# Reshaping a minibinder against a Myxococcales response regulator

The target is a two-component system response regulator from Myxococcales, possibly just one domain of it.

Target sequence: MSEKTVLIVDDDATFRQVLAGSLRRRGFKVLVAGSVEEGISEAEAWKPDYATVDLVMPGGGLALVEALVQSWPDMRVVVLTGFGSIATAVRAVKLGAVQYLTKPATAAQICAAFLDEEPPEEPAASAEPQNLSLDVLEWEHLQRVLDETGGNVSEAARRLDMHRRTLQRKLRRGAPHEGDRPLSEGGARSK

Starting 63-residue minibinder: SPREEKKRRLIAELTRKFIDHVKEQLEKAKKAGGDPKVLREVIYAIDDQYIPYVYYVKKVENL

The predicted pose of the binder on its target:
Amino acid sequence: MSEKTVLIVDDDATFRQVLAGSLRRRGFKVLVAGSVEEGISEAEAWKPDYATVDLVMPGGGLALVEALVQSWPDMRVVVLTGFGSIATAVRAVKLGAVQYLTKPATAAQICAAFLDEEPPEEPAASAEPQNLSLDVLEWEHLQRVLDETGGNVSEAARRLDMHRRTLQRKLRRGAPHEGDRPLSEGGARSK
Amino acid sequence: SPREEKKRRLIAELTRKFIDHVKEQLEKAKKAGGDPKVLREVIYAIDDQYIPYVYYVKKVENL
Repeated sequence: MSEKTVLIVDDDATFRQVLAGSLRRRGFKVLVAGSVEEGISEAEAWKPDYATVDLVMPGGGLALVEALVQSWPDMRVVVLTGFGSIATAVRAVKLGAVQYLTKPATAAQICAAFLDEEPPEEPAASAEPQNLSLDVLEWEHLQRVLDETGGNVSEAARRLDMHRRTLQRKLRRGAPHEGDRPLSEGGARSK
Repeated sequence: SPREEKKRRLIAELTRKFIDHVKEQLEKAKKAGGDPKVLREVIYAIDDQYIPYVYYVKKVENL
């Protein structure tokens, strides 16, 4: 009875280690890689049963998914992505990934995806801080409204119920850090 | 600075929510009296909140 092996490919060392610990506690043998190149090397050496691939990595997470699926077609690859990368995640599934999940994905959600099982209910929304989501949600909302108006800043500001100068200042500041993920609104009551 | 104060407040909120979750899970374990199934569930529940906690703290630090 062989122990199932998971390869985690993610350039975020802290996230990689925490996820690895959780999967090991669930009974997996876990290999880690911090880059596309390391991911290929570990896959060649160990031929894991499962892999998670972060799409937002230097060197191209999507290219890694393609290489893994083509070289080891029995490997079940789950993609982890930021919320704004849905088109890329769909492309990864078309290349042969079995599922995509938005970060931060839990070990329970990842295991369910590996097995084509119904994922557990999302962690209670109260576990997510509402204040963290404001900057990311605001930026995504600004971008959606601006797109809906065809780039018309005056009309976008009007729809957002803010002064044009305020919107222009926010647009000059730019996006939150790369790899940011929009947070779902918590179920906690607001005061 | 206002930005650094906002970062500290967000991290404190993340930490408070995680600690409250751990306390809740430890009470569940106490009530179960060492039942191995419940202890395993508690460990998994803590892990499944620790992963997003670490992820979001890093996002706030990088703002």

At the outset, the binder's second helix lay across a hydrophobic patch formed by target F15, V18, L19 and P104, bordered by D12, R25 and R26. All structures and outcomes here were computed from models of the interface, not measured. Each trial mutated the binder and was compared with the parent, the best design up to that point.

## Trial 1: D47T, Q49Y, Y55Q

Binder D47 touched target S22 and formed a salt bridge with R25, Y55 rested on target K103 and P104, and Q49 had no steady partner. The variant came out far behind in the prediction and could not be placed reliably. Losing the charge, the ring or both may have been responsible.

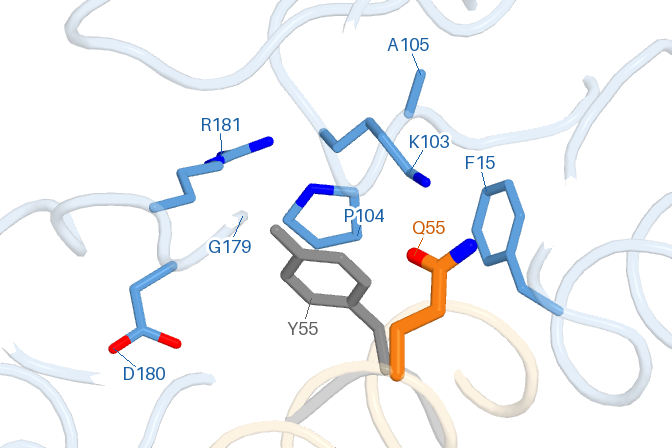
Y55Q overlaid on the parent's pose near target F15, K103 and P104, with the old side chain gray, the new one orange and target residues blue. Dashes in these pictures mark polar contacts in a single prediction; the discussion ignores those that don't recur across predictions.

## Trial 2: Y55H, N62Q, L63A

Of these binder residues, only Y55 steadily engaged the target, at K103 and P104. Computed binding fell sharply, and the pose became uncertain. Histidine, smaller and more polar than tyrosine, probably covered that surface poorly, although it was not tested alone.

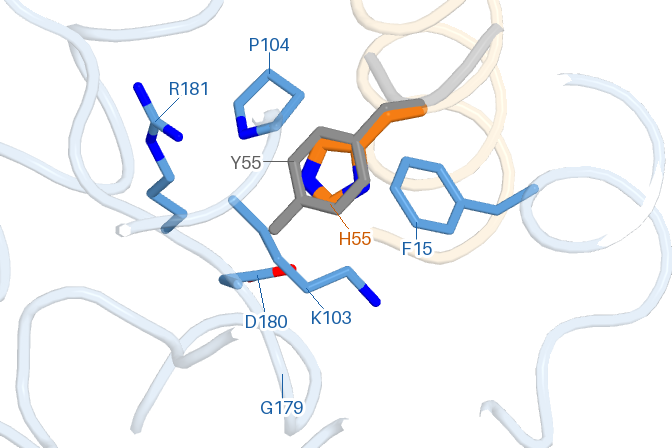
Y55H overlaid on the parent's pose near target F15, K103 and P104.

## Trial 3: L14M, Q49W, V54T

Binder V54 sat against target T14 and V18, while L14 and Q49 made no lasting contact. This combination scored below the parent, with no dependable pose. Threonine swaps one of valine's methyls for a hydroxyl, perhaps unwelcome beside V18, but the bulky tryptophan could also have interfered.

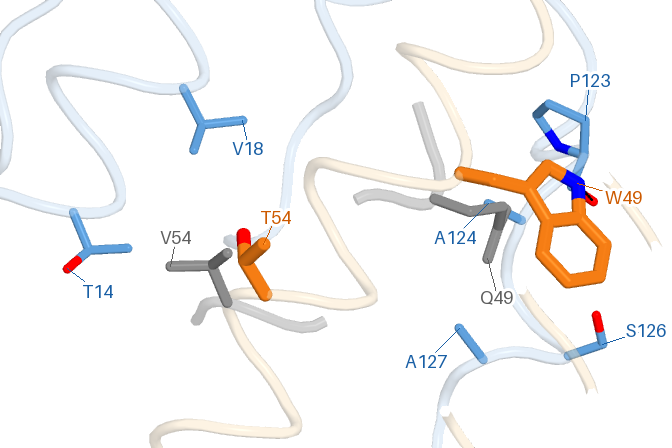
Q49W and V54T, with target T14, V18, P123 and A124.

## Trial 4: L63M

The binder's terminal leucine had no regular partner on the target. Predicted binding was essentially unchanged, and the parent stayed. Methionine found no partner either, though the pose shifted and binder D47 gained a hydrogen bond to target S22.

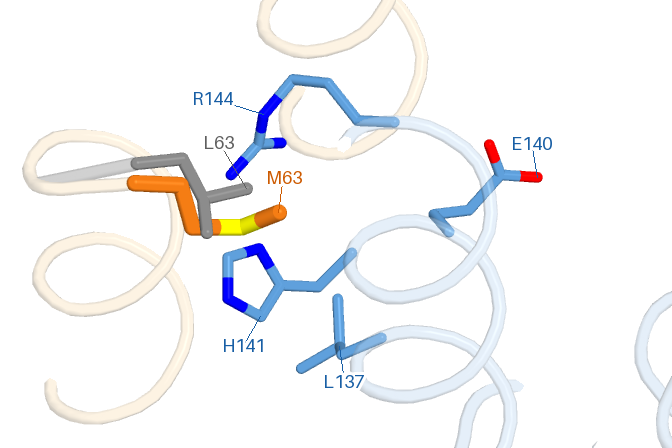
L63M near target L137, E140 and R144, with the old binder laid onto the new pose.

## Trial 5: D47P

This mutation replaced the aspartate that met target S22 and R25. Computed binding dropped steeply, leaving no trustworthy pose. Proline cannot pair with arginine and, lacking a backbone NH, probably also disturbed the second helix.

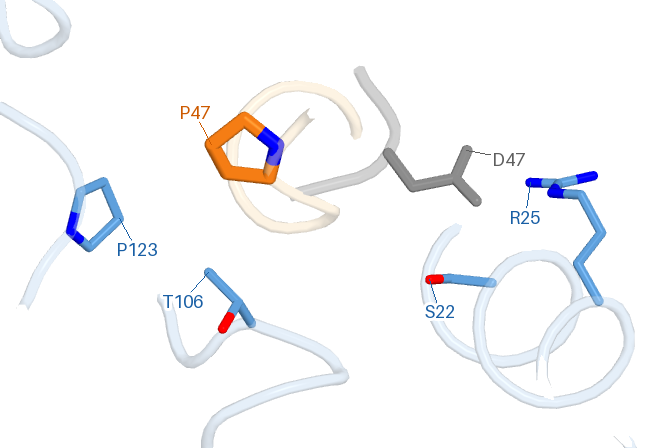
D47P overlaid on the parent's pose beside target S22 and R25.

## Trial 6: Y50F, Y55W, K59Q

Binder Y50 touched target V18, Y55 touched K103 and P104, and K59 had no steady contact. The variant came out far ahead in the prediction and became the parent, with all three mutations.

In a shifted pose, binder F50 kept V18, and W55 added target F15, L134 and L137 to the tyrosine's contacts. Binder Q59 and Y56 also reached target L137. The broad indole plausibly tied the original patch to these leucines, though its share of the gain was not isolated.

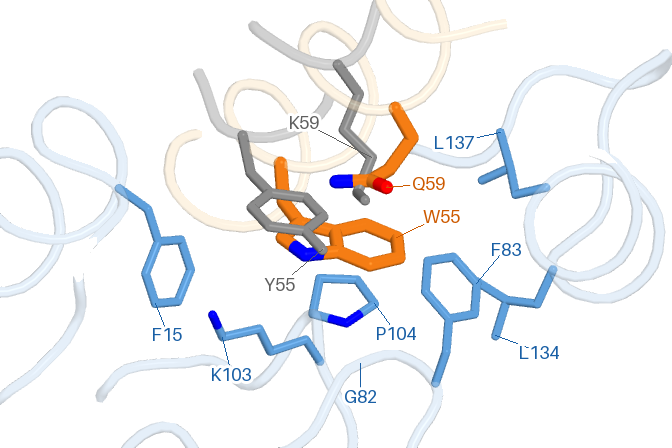
Y55W and K59Q among target F15, K103, P104, L134 and L137.

## Trial 7: K17M, I43Q, D47N

Binder K17 hydrogen-bonded to the backbone of target E128, I43 grazed R25, and D47 engaged S22 and R25. The result scored far below the parent and had no well-defined pose. Methionine cannot replace lysine's hydrogen bond, nor asparagine the salt bridge, so either loss could have contributed.

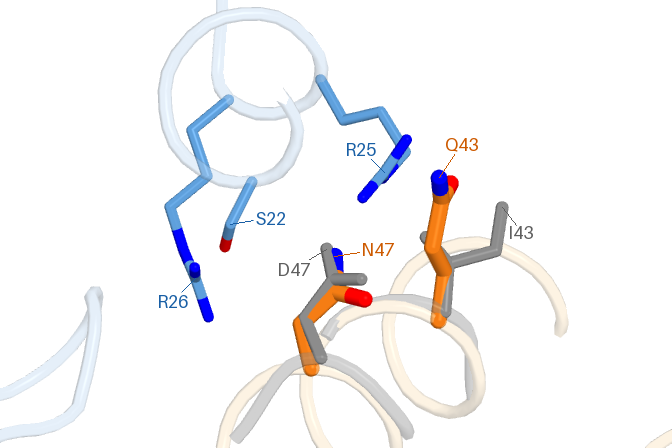
D47N and I43Q overlaid on the parent's pose near target S22, R25 and R26.

## Trial 8: P52I

Binder P52, within the second helix, touched only target P104. Computed binding went up, and the mutation was carried forward. Isoleucine kept P104 and added target T106, P123, A124 and A127. Wider hydrophobic coverage and a restored backbone NH likely outweighed losses elsewhere, including the contact between binder W55 and target F15.

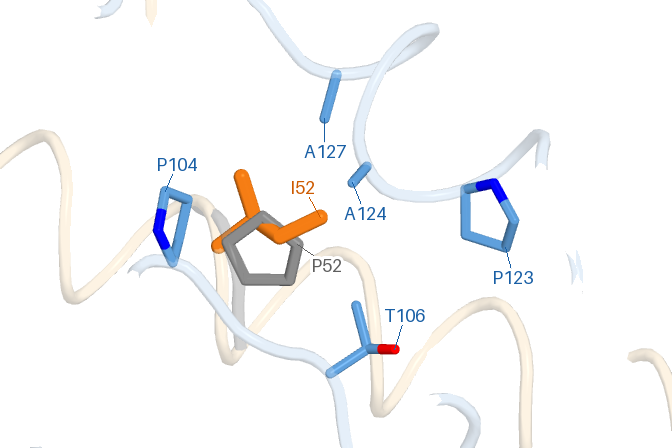
P52I with target P104, T106, P123, A124 and A127.

## Trial 9: L14V, K17A, D47E

Binder L14 lay against target P129, K17 brushed E128 through Q130, and D47 met S22 and R25. The variant fell behind in the prediction. Yet binder V14 still touched P129, and E47 kept the salt bridge while hydrogen-bonding to S22. The contacts do not explain the decline, although retaining the acid may have helped preserve a defined pose.

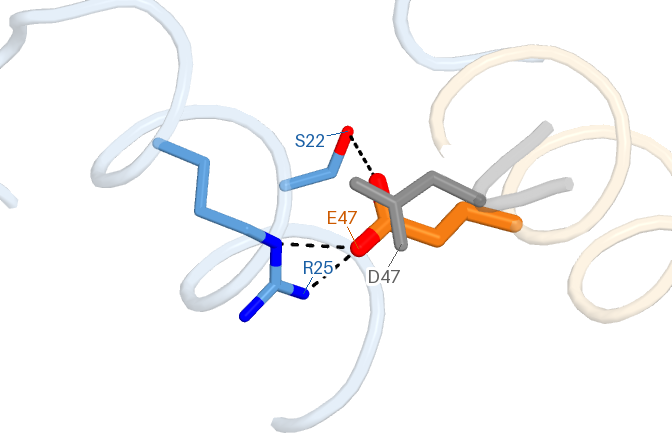
D47E beside target S22 and R25.

## Trial 10: V54P, W55Y, Q59K

Binder V54 touched target T14, Q59 touched L137, and W55 nestled among F83, K103, P104, L134 and L137. Predicted binding went down heavily, and no reliable pose emerged. Two mutations restored starting residues, while the proline probably distorted the helix beside them; their effects cannot be separated.

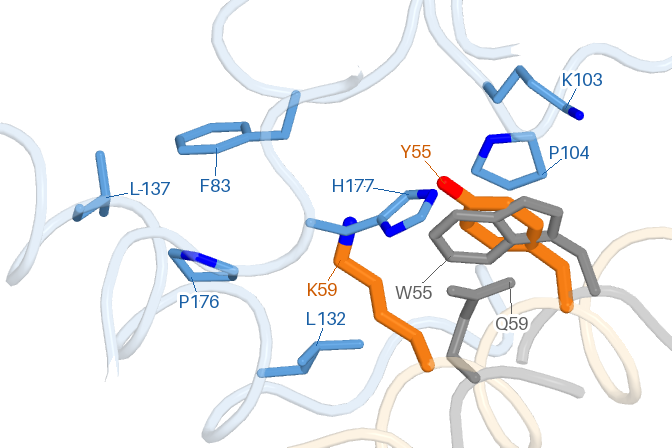
W55Y and Q59K near target F83, K103, P104 and L137.

## Trial 11: K6Y, I52L, L63M

Binder K6 had no steady partner, I52 spanned target P104, T106, P123, A124 and A127, and L63 now touched E140. The trio scored above the parent and was adopted.

Binder Y6 hydrogen-bonded to the backbone of target N131 and leaned on L183. Binder M63 kept E140, L52 retained only P104 and T106, and I51 gained target A107. The tyrosine may have anchored the first helix, and leucine suits helices better than isoleucine, but neither was tested alone.

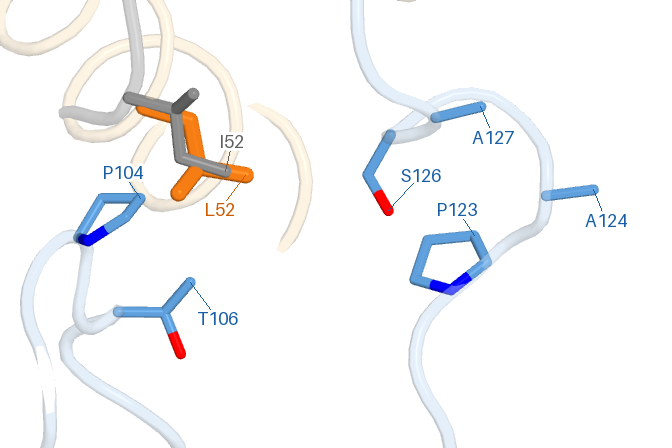
I52L with target P104, T106, P123, A124 and A127.

## Trial 12: D48N, Y56Q, M63R

Binder D48 formed a salt bridge with target R26 and hydrogen bonds to the backbone of A107 and A108. Binder Y56 touched target E128, P129 and L137, and M63 touched E140. This design came out well behind in the prediction, a large drop with no credible pose. Neutralizing D48 is a plausible cause, since a carboxylate suits both arginine and backbone NH groups, but the other mutations confound it.

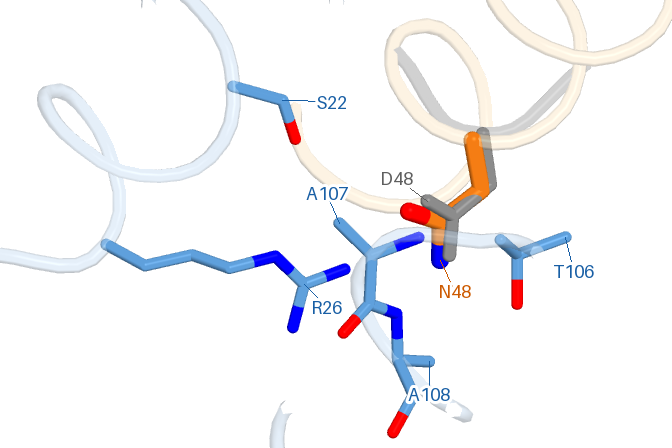
D48N overlaid on the parent's pose near target R26, A107 and A108.

## Trial 13: D47N

Here the aspartate facing target S22 and R25 was changed alone. Computed binding plunged, and the binder could no longer be positioned with confidence. Asparagine is nearly the same size, so the negative charge appears to be what mattered, consistent with glutamate being the only replacement that retained a pose.

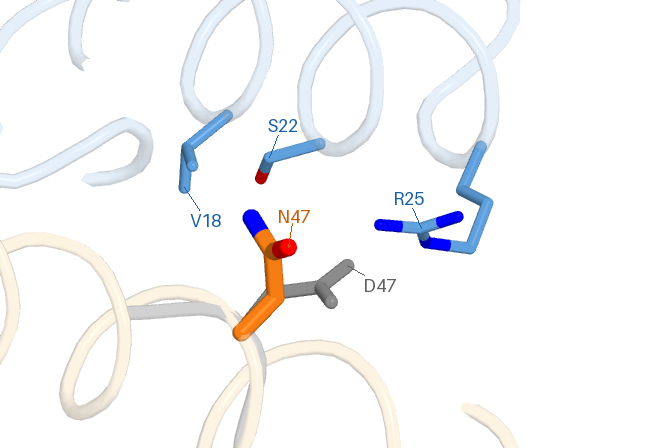
D47N overlaid on the parent's pose near target V18, S22 and R25.

## Trial 14: R3N, F50K, L52M

Binder R3 formed a salt bridge with target E140, F50 covered V18, and L52 touched P104 and T106. The variant scored below the parent. Binder K50 and M52 kept those partners, but N3 had none. The pose shifted, breaking hydrogen bonds from binder Y6 and E13 to the target backbone and bringing binder R9 near the like-charged target R144. Losing R3 may have loosened the first helix.

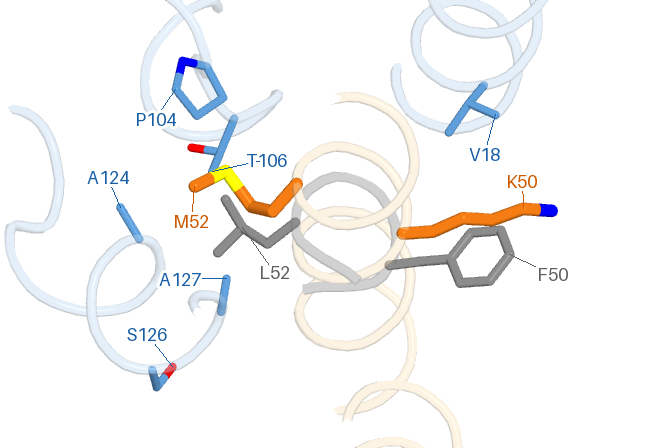
L52M and F50K with target V18, P104 and T106.

## Trial 15: R3K, Y56Q, E61D

Binder R3 engaged target E140 and E185, Y56 touched E128, P129 and L137, and E61 had no regular partner. Predicted binding went down. Binder K3 met target D161 instead, and Q56 traded the ring's contacts for a hydrogen bond to the backbone of target L132. The pose shifted and binder Y6 and E13 again lost their hydrogen bonds, hinting that lysine could not stand in for arginine.

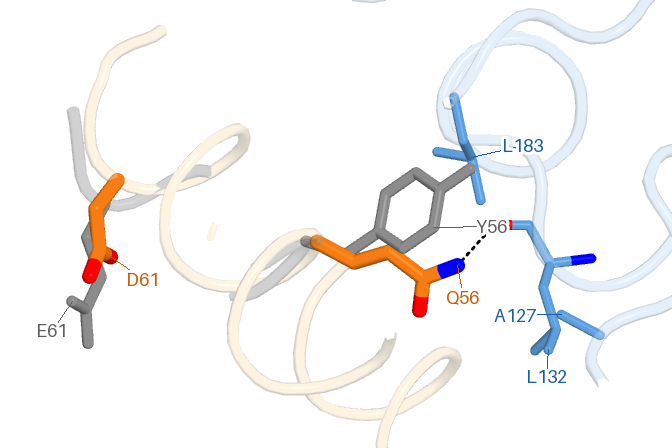
Y56Q near target A127, L132 and L183, with the old binder laid onto the new pose.

## Trial 16: I51V

Binder I51 sat among target F15, V18, L19 and A107. The variant landed far behind in the prediction. Valine, one carbon shorter, kept F15 and V18 but no longer reached L19 or A107, probably leaving the pocket underfilled.

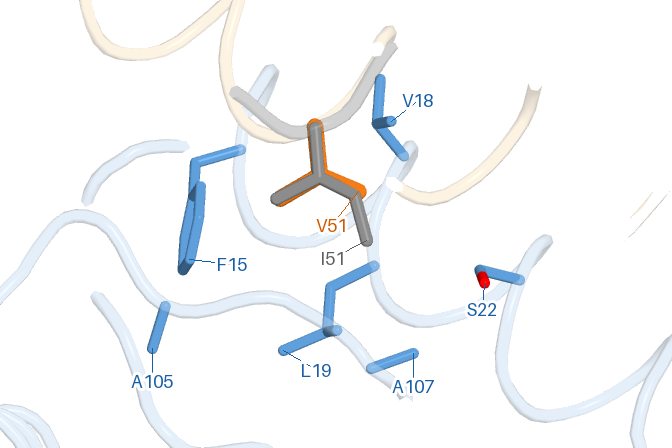
I51V among target F15, V18, L19 and A107.

## Trial 17: Y6L, V54N, M63L

Binder Y6 engaged target N131 and L183, V54 touched T14, and M63 touched E140. Computed binding fell a long way, and the pose was unresolved. Leucine lacks tyrosine's hydroxyl, and asparagine is polar and a poor helix former; either could have hurt.

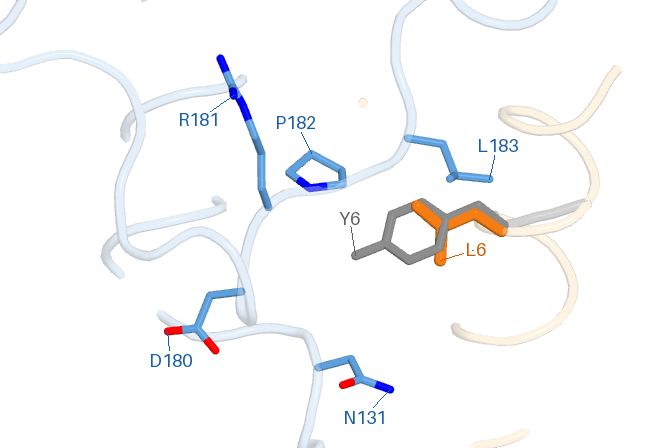
Y6L overlaid on the parent's pose near target N131, R181 and L183.

## What this target wants from a binder

The best design came from trial 11 and carried K6Y, Y50F, P52L, Y55W, K59Q and L63M. It scored far above the start, with a confidently predicted interface.

Final sequence: SPREEYKRRLIAELTRKFIDHVKEQLEKAKKAGGDPKVLREVIYAIDDQFILYVWYVKQVENM

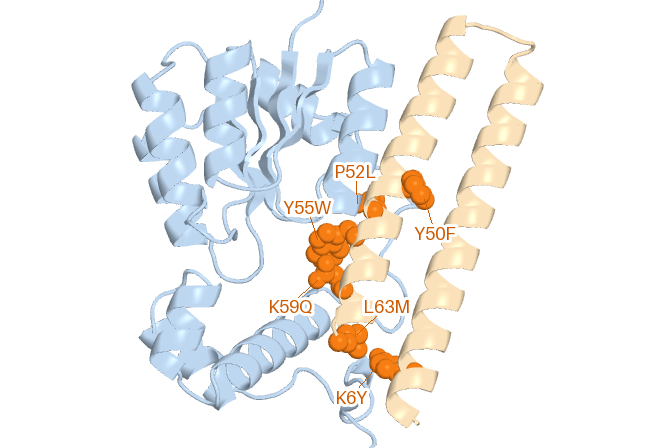
The final complex, with the target pale blue, the binder pale orange and side chains that differ from the start as orange spheres.

The predictions favor a helix with a hydrophobic face and an acidic edge. Single mutations gave the firmest evidence: isoleucine at binder position 51 to fill the pocket at target F15, V18 and L19, aspartate at 47 facing target R25, and an aliphatic side chain rather than proline at 52, over target P104 and T106.

Combined mutations suggest tryptophan at binder 55 to bridge target P104, L134 and L137, an acid at 48 for target R26, valine at 54, and aromatic rings at 50 and 56. On the first helix, binder R3 and Y6 appear useful for holding target E140 and N131.

The models argue against neutralizing the acids, shortening I51, putting proline in the second helix, or replacing its hydrophobic contact residues with polar ones. Whether any of these designs really binds remains unknown.